Side-chain replacements in a minibinder against a thioesterase domain-containing protein

The target was a thioesterase domain-containing protein. Its site was a beta-sheet face and adjoining loops, where hydrophobic patches lay beside polar side chains.

Target sequence: MSNEEHYRKLERMYASAPCNKYYAPTLQVGDGHAELIIPIRSDFFHSAGAVHGTVYFKALDDAAFFAVSSLVDDVFVLTVSFNIYLTRPISEGKMKSIGRVVHRSQRVFVAESEVVDSKGREIARGSGTFIRSTIPLSPEVNYNSIQ

Starting binder sequence: DTAIYERDDWDAVVQPDKISGTVRIDIILFVKDEDGNDTYAVIIIVIPKDEFDELKSLTVNATANGQDFTVDLIF

The 75-residue binder laid four strands against the site, meeting the target's hydrophobic L78, V80, V108, V110 and I131, polar S81, N83, Y85 and T129, and charged R107. Below, all residues numbered above 75 belong to the target, and the rest to the binder. Nothing was tested at the bench: the structures and the effects on binding were all computed.

1. The first design replaced D with N at position 11, on the binder's second strand, where the aspartate formed a salt bridge with target R107 and lay against V108. It ranked about level with the start, which remained the running best. The asparagine kept only the V108 contact, suggesting that the salt bridge contributed little.

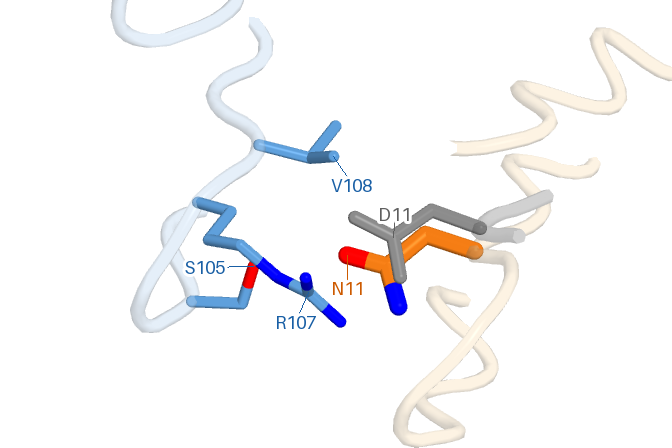
D (gray) to N (orange) at binder position 11, with target S105, R107 and V108 in blue. Throughout, dashed lines are the polar contacts of just the one model drawn; the description keeps to bonds found in a majority of the models.

2. D to F at position 11 came with S to G at position 20, removing that same aspartate and a loop serine that grazed target Y85. This design scored below the start. The phenylalanine reached V80, V108, T129 and I131, while the glycine made no lasting contact. Binder V13 lost V108 and Q15 lost its hydrogen bond to T129, so the ring may have crowded its neighbours, though a looser loop could also have been responsible.

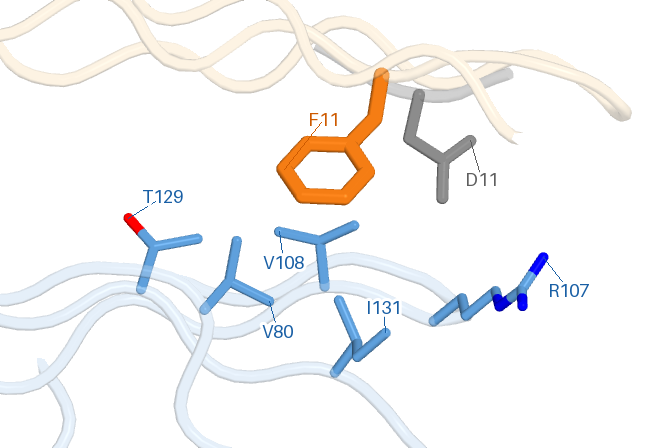
D to F at position 11, with target V80, R107, V108, T129 and I131.

3. On the third strand, F to A at position 30 removed a ring that rested on target R107. The ranking hardly moved, and the replacement was dropped. Alanine had no stable contact, and a backbone hydrogen bond with R107 shifted from binder D8 to E6. The phenylalanine apparently added little.

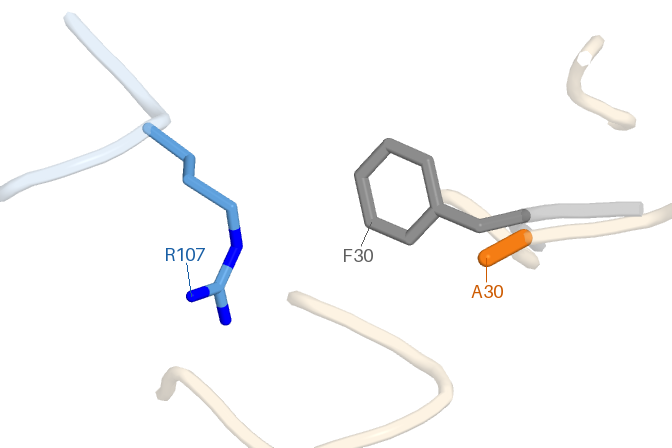
F to A at position 30, beside target R107.

4. T to I at position 2 altered a loop residue lying against target H103. The design ranked higher and became the running best. Isoleucine kept H103 and also reached V110, probably covering more hydrophobic surface than the smaller, polar threonine could.

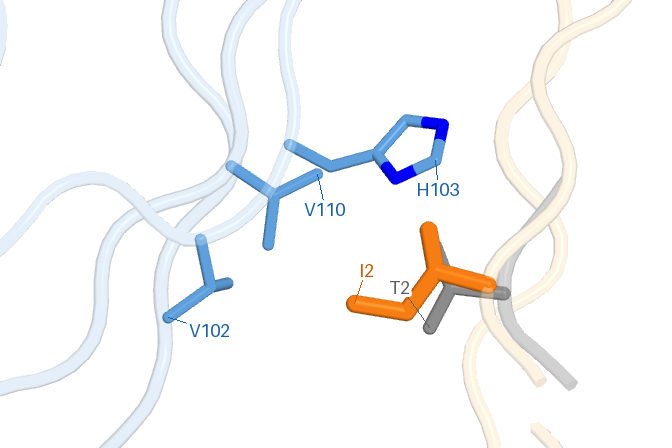
T to I at position 2, with target V102, H103 and V110.

5. Next came D to H at position 26, where the third-strand aspartate hydrogen-bonded to target S81 and T129. The result was a predicted loss. Histidine kept both bonds, but binder Y40 lost touch with L78. A compact carboxylate may have suited these two hydroxyls better than a ring did.

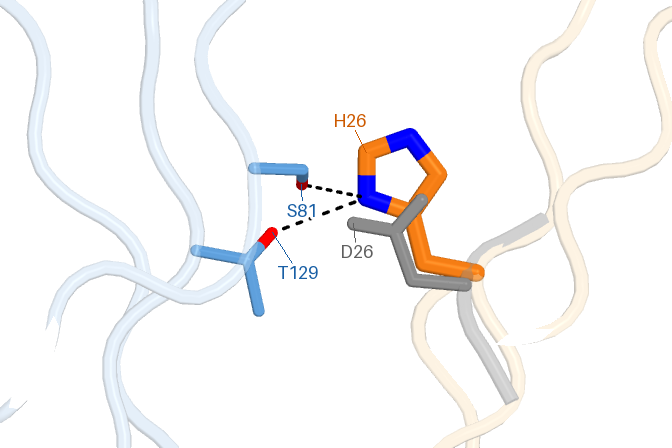
D to H at position 26, facing target S81 and T129.

6. D to E at position 17 lengthened a second-strand side chain that touched and hydrogen-bonded to target Y85. This was expected to reduce affinity. Glutamate bonded to both N83 and Y85, but its packing moved to N83, and binder V13 lost V108. The extra methylene perhaps disturbed the fit more than the new bond repaid.

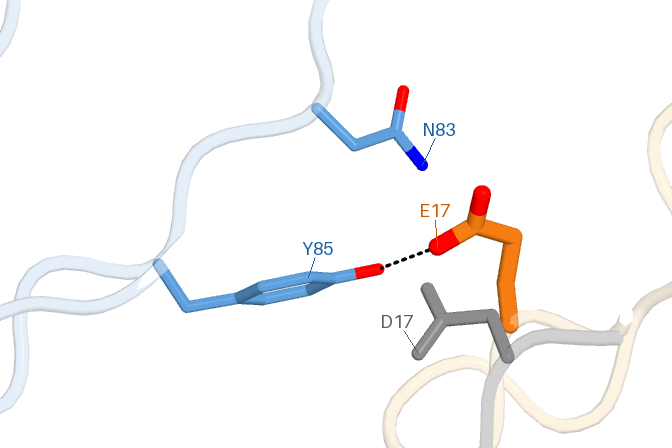
D to E at position 17, with target N83 and Y85.

7. D to K at position 11 was paired with S to Y at position 20, replacing the binder's salt-bridge partner for R107 and the serine near Y85. The design ranked far lower, and its placement on the target could not be modelled reliably. Repulsion between lysine and R107 was plausible, but so was trouble from the bulky tyrosine.

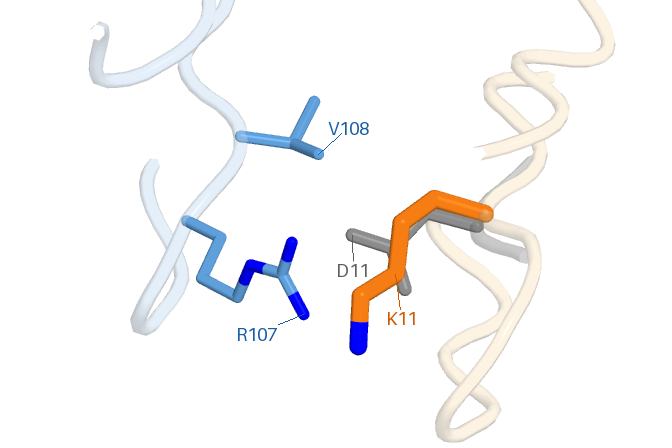
D to K at position 11, with target R107 and V108.

8. F to W at position 30 enlarged the ring resting on target R107. A predicted gain made this the running best. Tryptophan kept R107 and added I131, although binder E6 lost its hydrogen bond to S105. Since alanine had been tolerated here, the benefit likely came from the indole reaching surface that neither smaller residue covered.

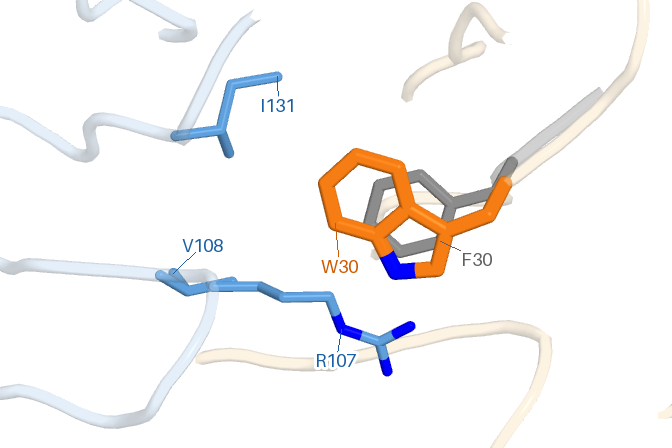
F to W at position 30, with target R107, V108 and I131.

9. On the fourth strand, Y to M at position 40 replaced a ring lying across target L78 and I131. The predicted loss was large. Methionine held I131 but traded L78 for V80, and binder V13 lost V108. The patch seemed to favor a broad, rigid ring over a flexible chain.

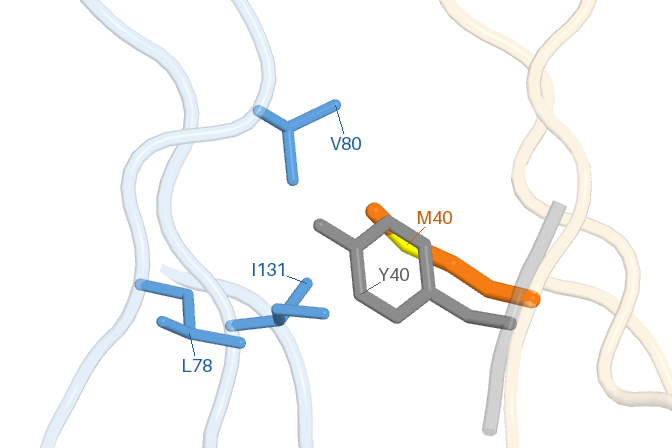
Y to M at position 40, with target L78, V80 and I131.

10. D to G at position 26 removed the side chain bridging target S81 and T129. The design scored below the running best. Glycine made no steady contact, and binder Q15 and R24 lost their bonds to T129 and N83, respectively, despite some new packing elsewhere. The aspartate may have organized this polar network, and glycine also tends to destabilize strands.

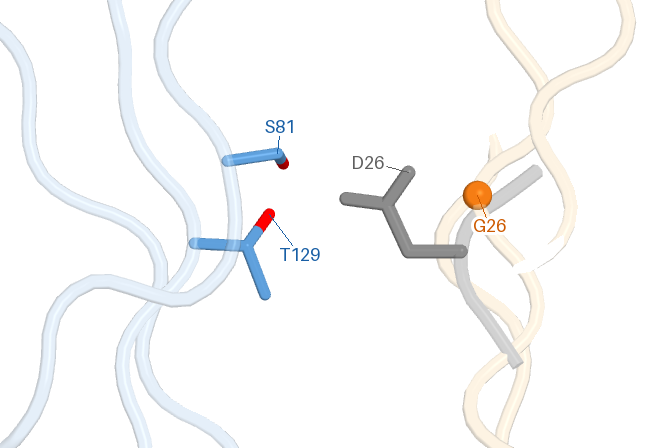
D to G at position 26, with target S81 and T129.

11. Q to I at position 15 accompanied R to K at position 24. The second-strand glutamine had hydrogen-bonded to target S127 and T129, and the third-strand arginine to N83. The pair ranked higher, and both were carried forward. Isoleucine gave up the glutamine's bonds and lay against V110, while lysine bonded to S81 and N83. Hydrophobic packing, a better-placed amine or both could have explained the result.

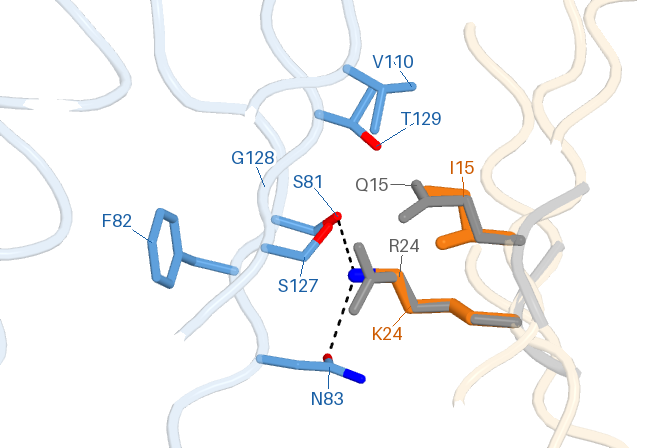
Q to I at position 15 and R to K at position 24, with target S81, N83, V110, S127 and T129.

12. K to Y at position 24 then replaced the lysine bonded to target S81 and N83. Predicted affinity fell. Tyrosine leaned on N83 without either bond, and binder I15 lost V110, suggesting that a ring was a poor substitute for a flexible hydrogen-bond donor.

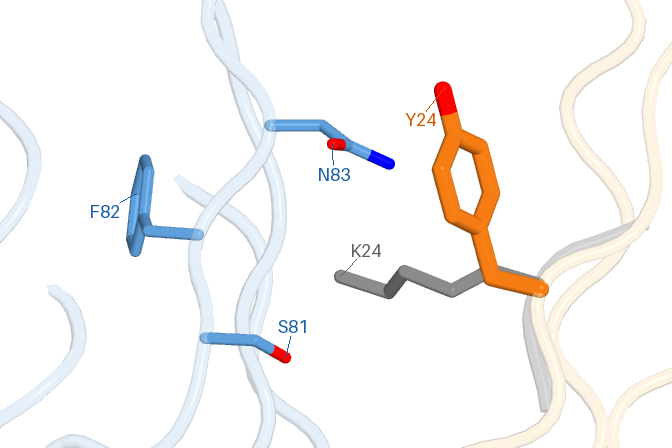
K to Y at position 24, with target S81, F82 and N83.

13. D to A at position 11 and D to R at position 26 removed two carboxylates, one contacting target R107 and V108, the other S81 and T129. This design scored far below the running best. Arginine bonded to S81, N83 and T129, but alanine only brushed V108, and binder R7 and D8 lost their backbone bonds to R107. Arginine's bulk, the shift in charge or the lost contacts around position 11 may each have contributed.

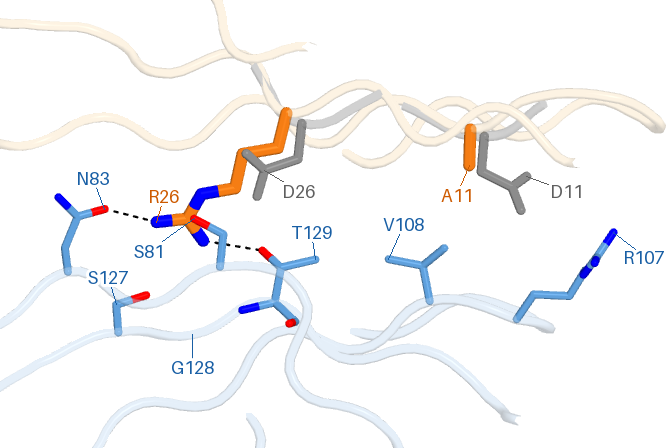
D to A at position 11 and D to R at position 26, with target S81, N83, R107, V108 and T129.

14. S to N at position 20 and D to A at position 38, on the fourth strand, changed residues that only skimmed target Y85 and T134, respectively. Together they ranked lower. Alanine stayed marginal and asparagine bonded to Y85, but binder I15, D17 and I19 lost packing against V110, Y85 and R125. Those losses possibly outweighed the new bond, though neither replacement was tested alone.

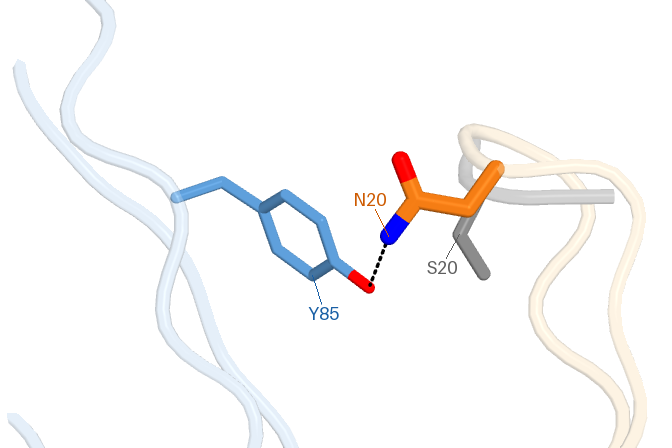
S to N at position 20, beside target Y85.

15. K to L at position 24 put a hydrocarbon where the amine bonded to target S81 and N83. It brought a predicted loss. Leucine scarcely met either residue and could not hydrogen-bond to them, which, as with tyrosine, pointed to the value of lysine's bonds.

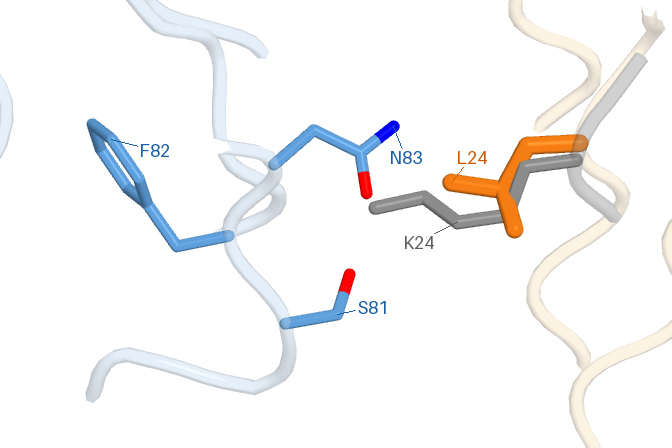
K to L at position 24, with target S81, F82 and N83.

16. I to L at position 28 reshaped a third-strand side chain nestled against target V108 and I131. The design scored about the same, leaving the running best unchanged. Leucine kept both contacts and added V80, so either aliphatic shape appeared adequate.

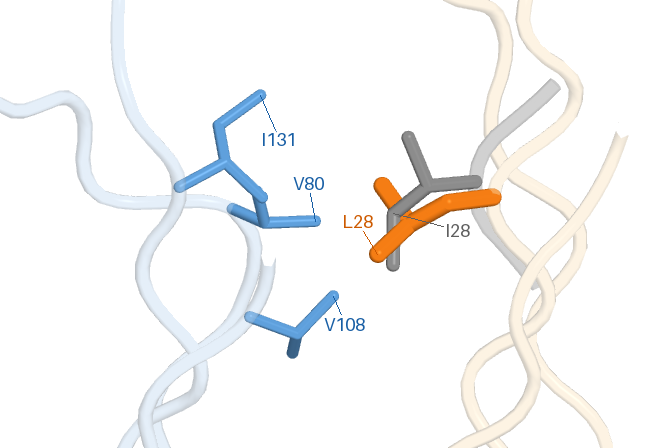
I to L at position 28, with target V80, V108 and I131.

The best design overall came from the eleventh trial and carried T to I at position 2, Q to I at position 15, R to K at position 24 and F to W at position 30. It ranked far higher than the start, with a confidently predicted interface.

Final binder sequence: DIAIYERDDWDAVVIPDKISGTVKIDIILWVKDEDGNDTYAVIIIVIPKDEFDELKSLTVNATANGQDFTVDLIF

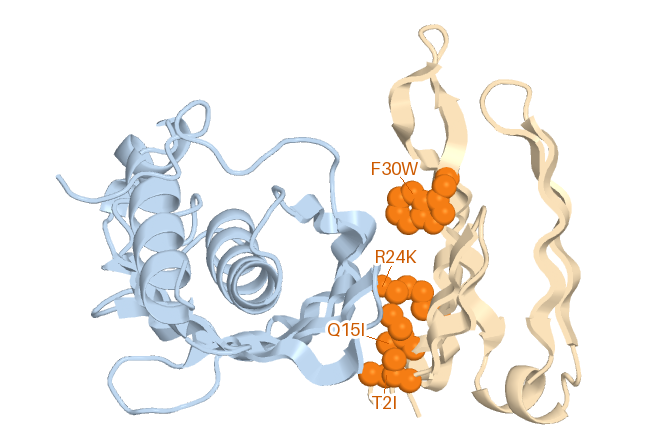
The final complex, with the target pale blue, the binder pale orange and side chains that differ from the start as orange spheres.

The predictions favored hydrophobic cover beside a closely fitted polar patch. On the binder, that meant isoleucines at 2 and 15 against target V110, an aliphatic residue at 28 over V108 and I131, tryptophan at 30 spanning R107 and I131, and tyrosine at 40 across L78 and I131. The polar patch was best served by short aspartates at 17 for Y85 and at 26 for S81 and T129, with lysine at 24 for S81 and N83, although I15 and K24 were only introduced together. Position 11 accepted aspartate or asparagine.

The predictions argued against methionine at 40, glutamate at 17, histidine or glycine at 26, and tyrosine or leucine at 24. Hydrophobic or positive residues at 11, arginine at 26 and changes at 20 also fared poorly, but only appeared in paired replacements. An added hydrogen bond tended not to help when neighbouring residues lost their packing.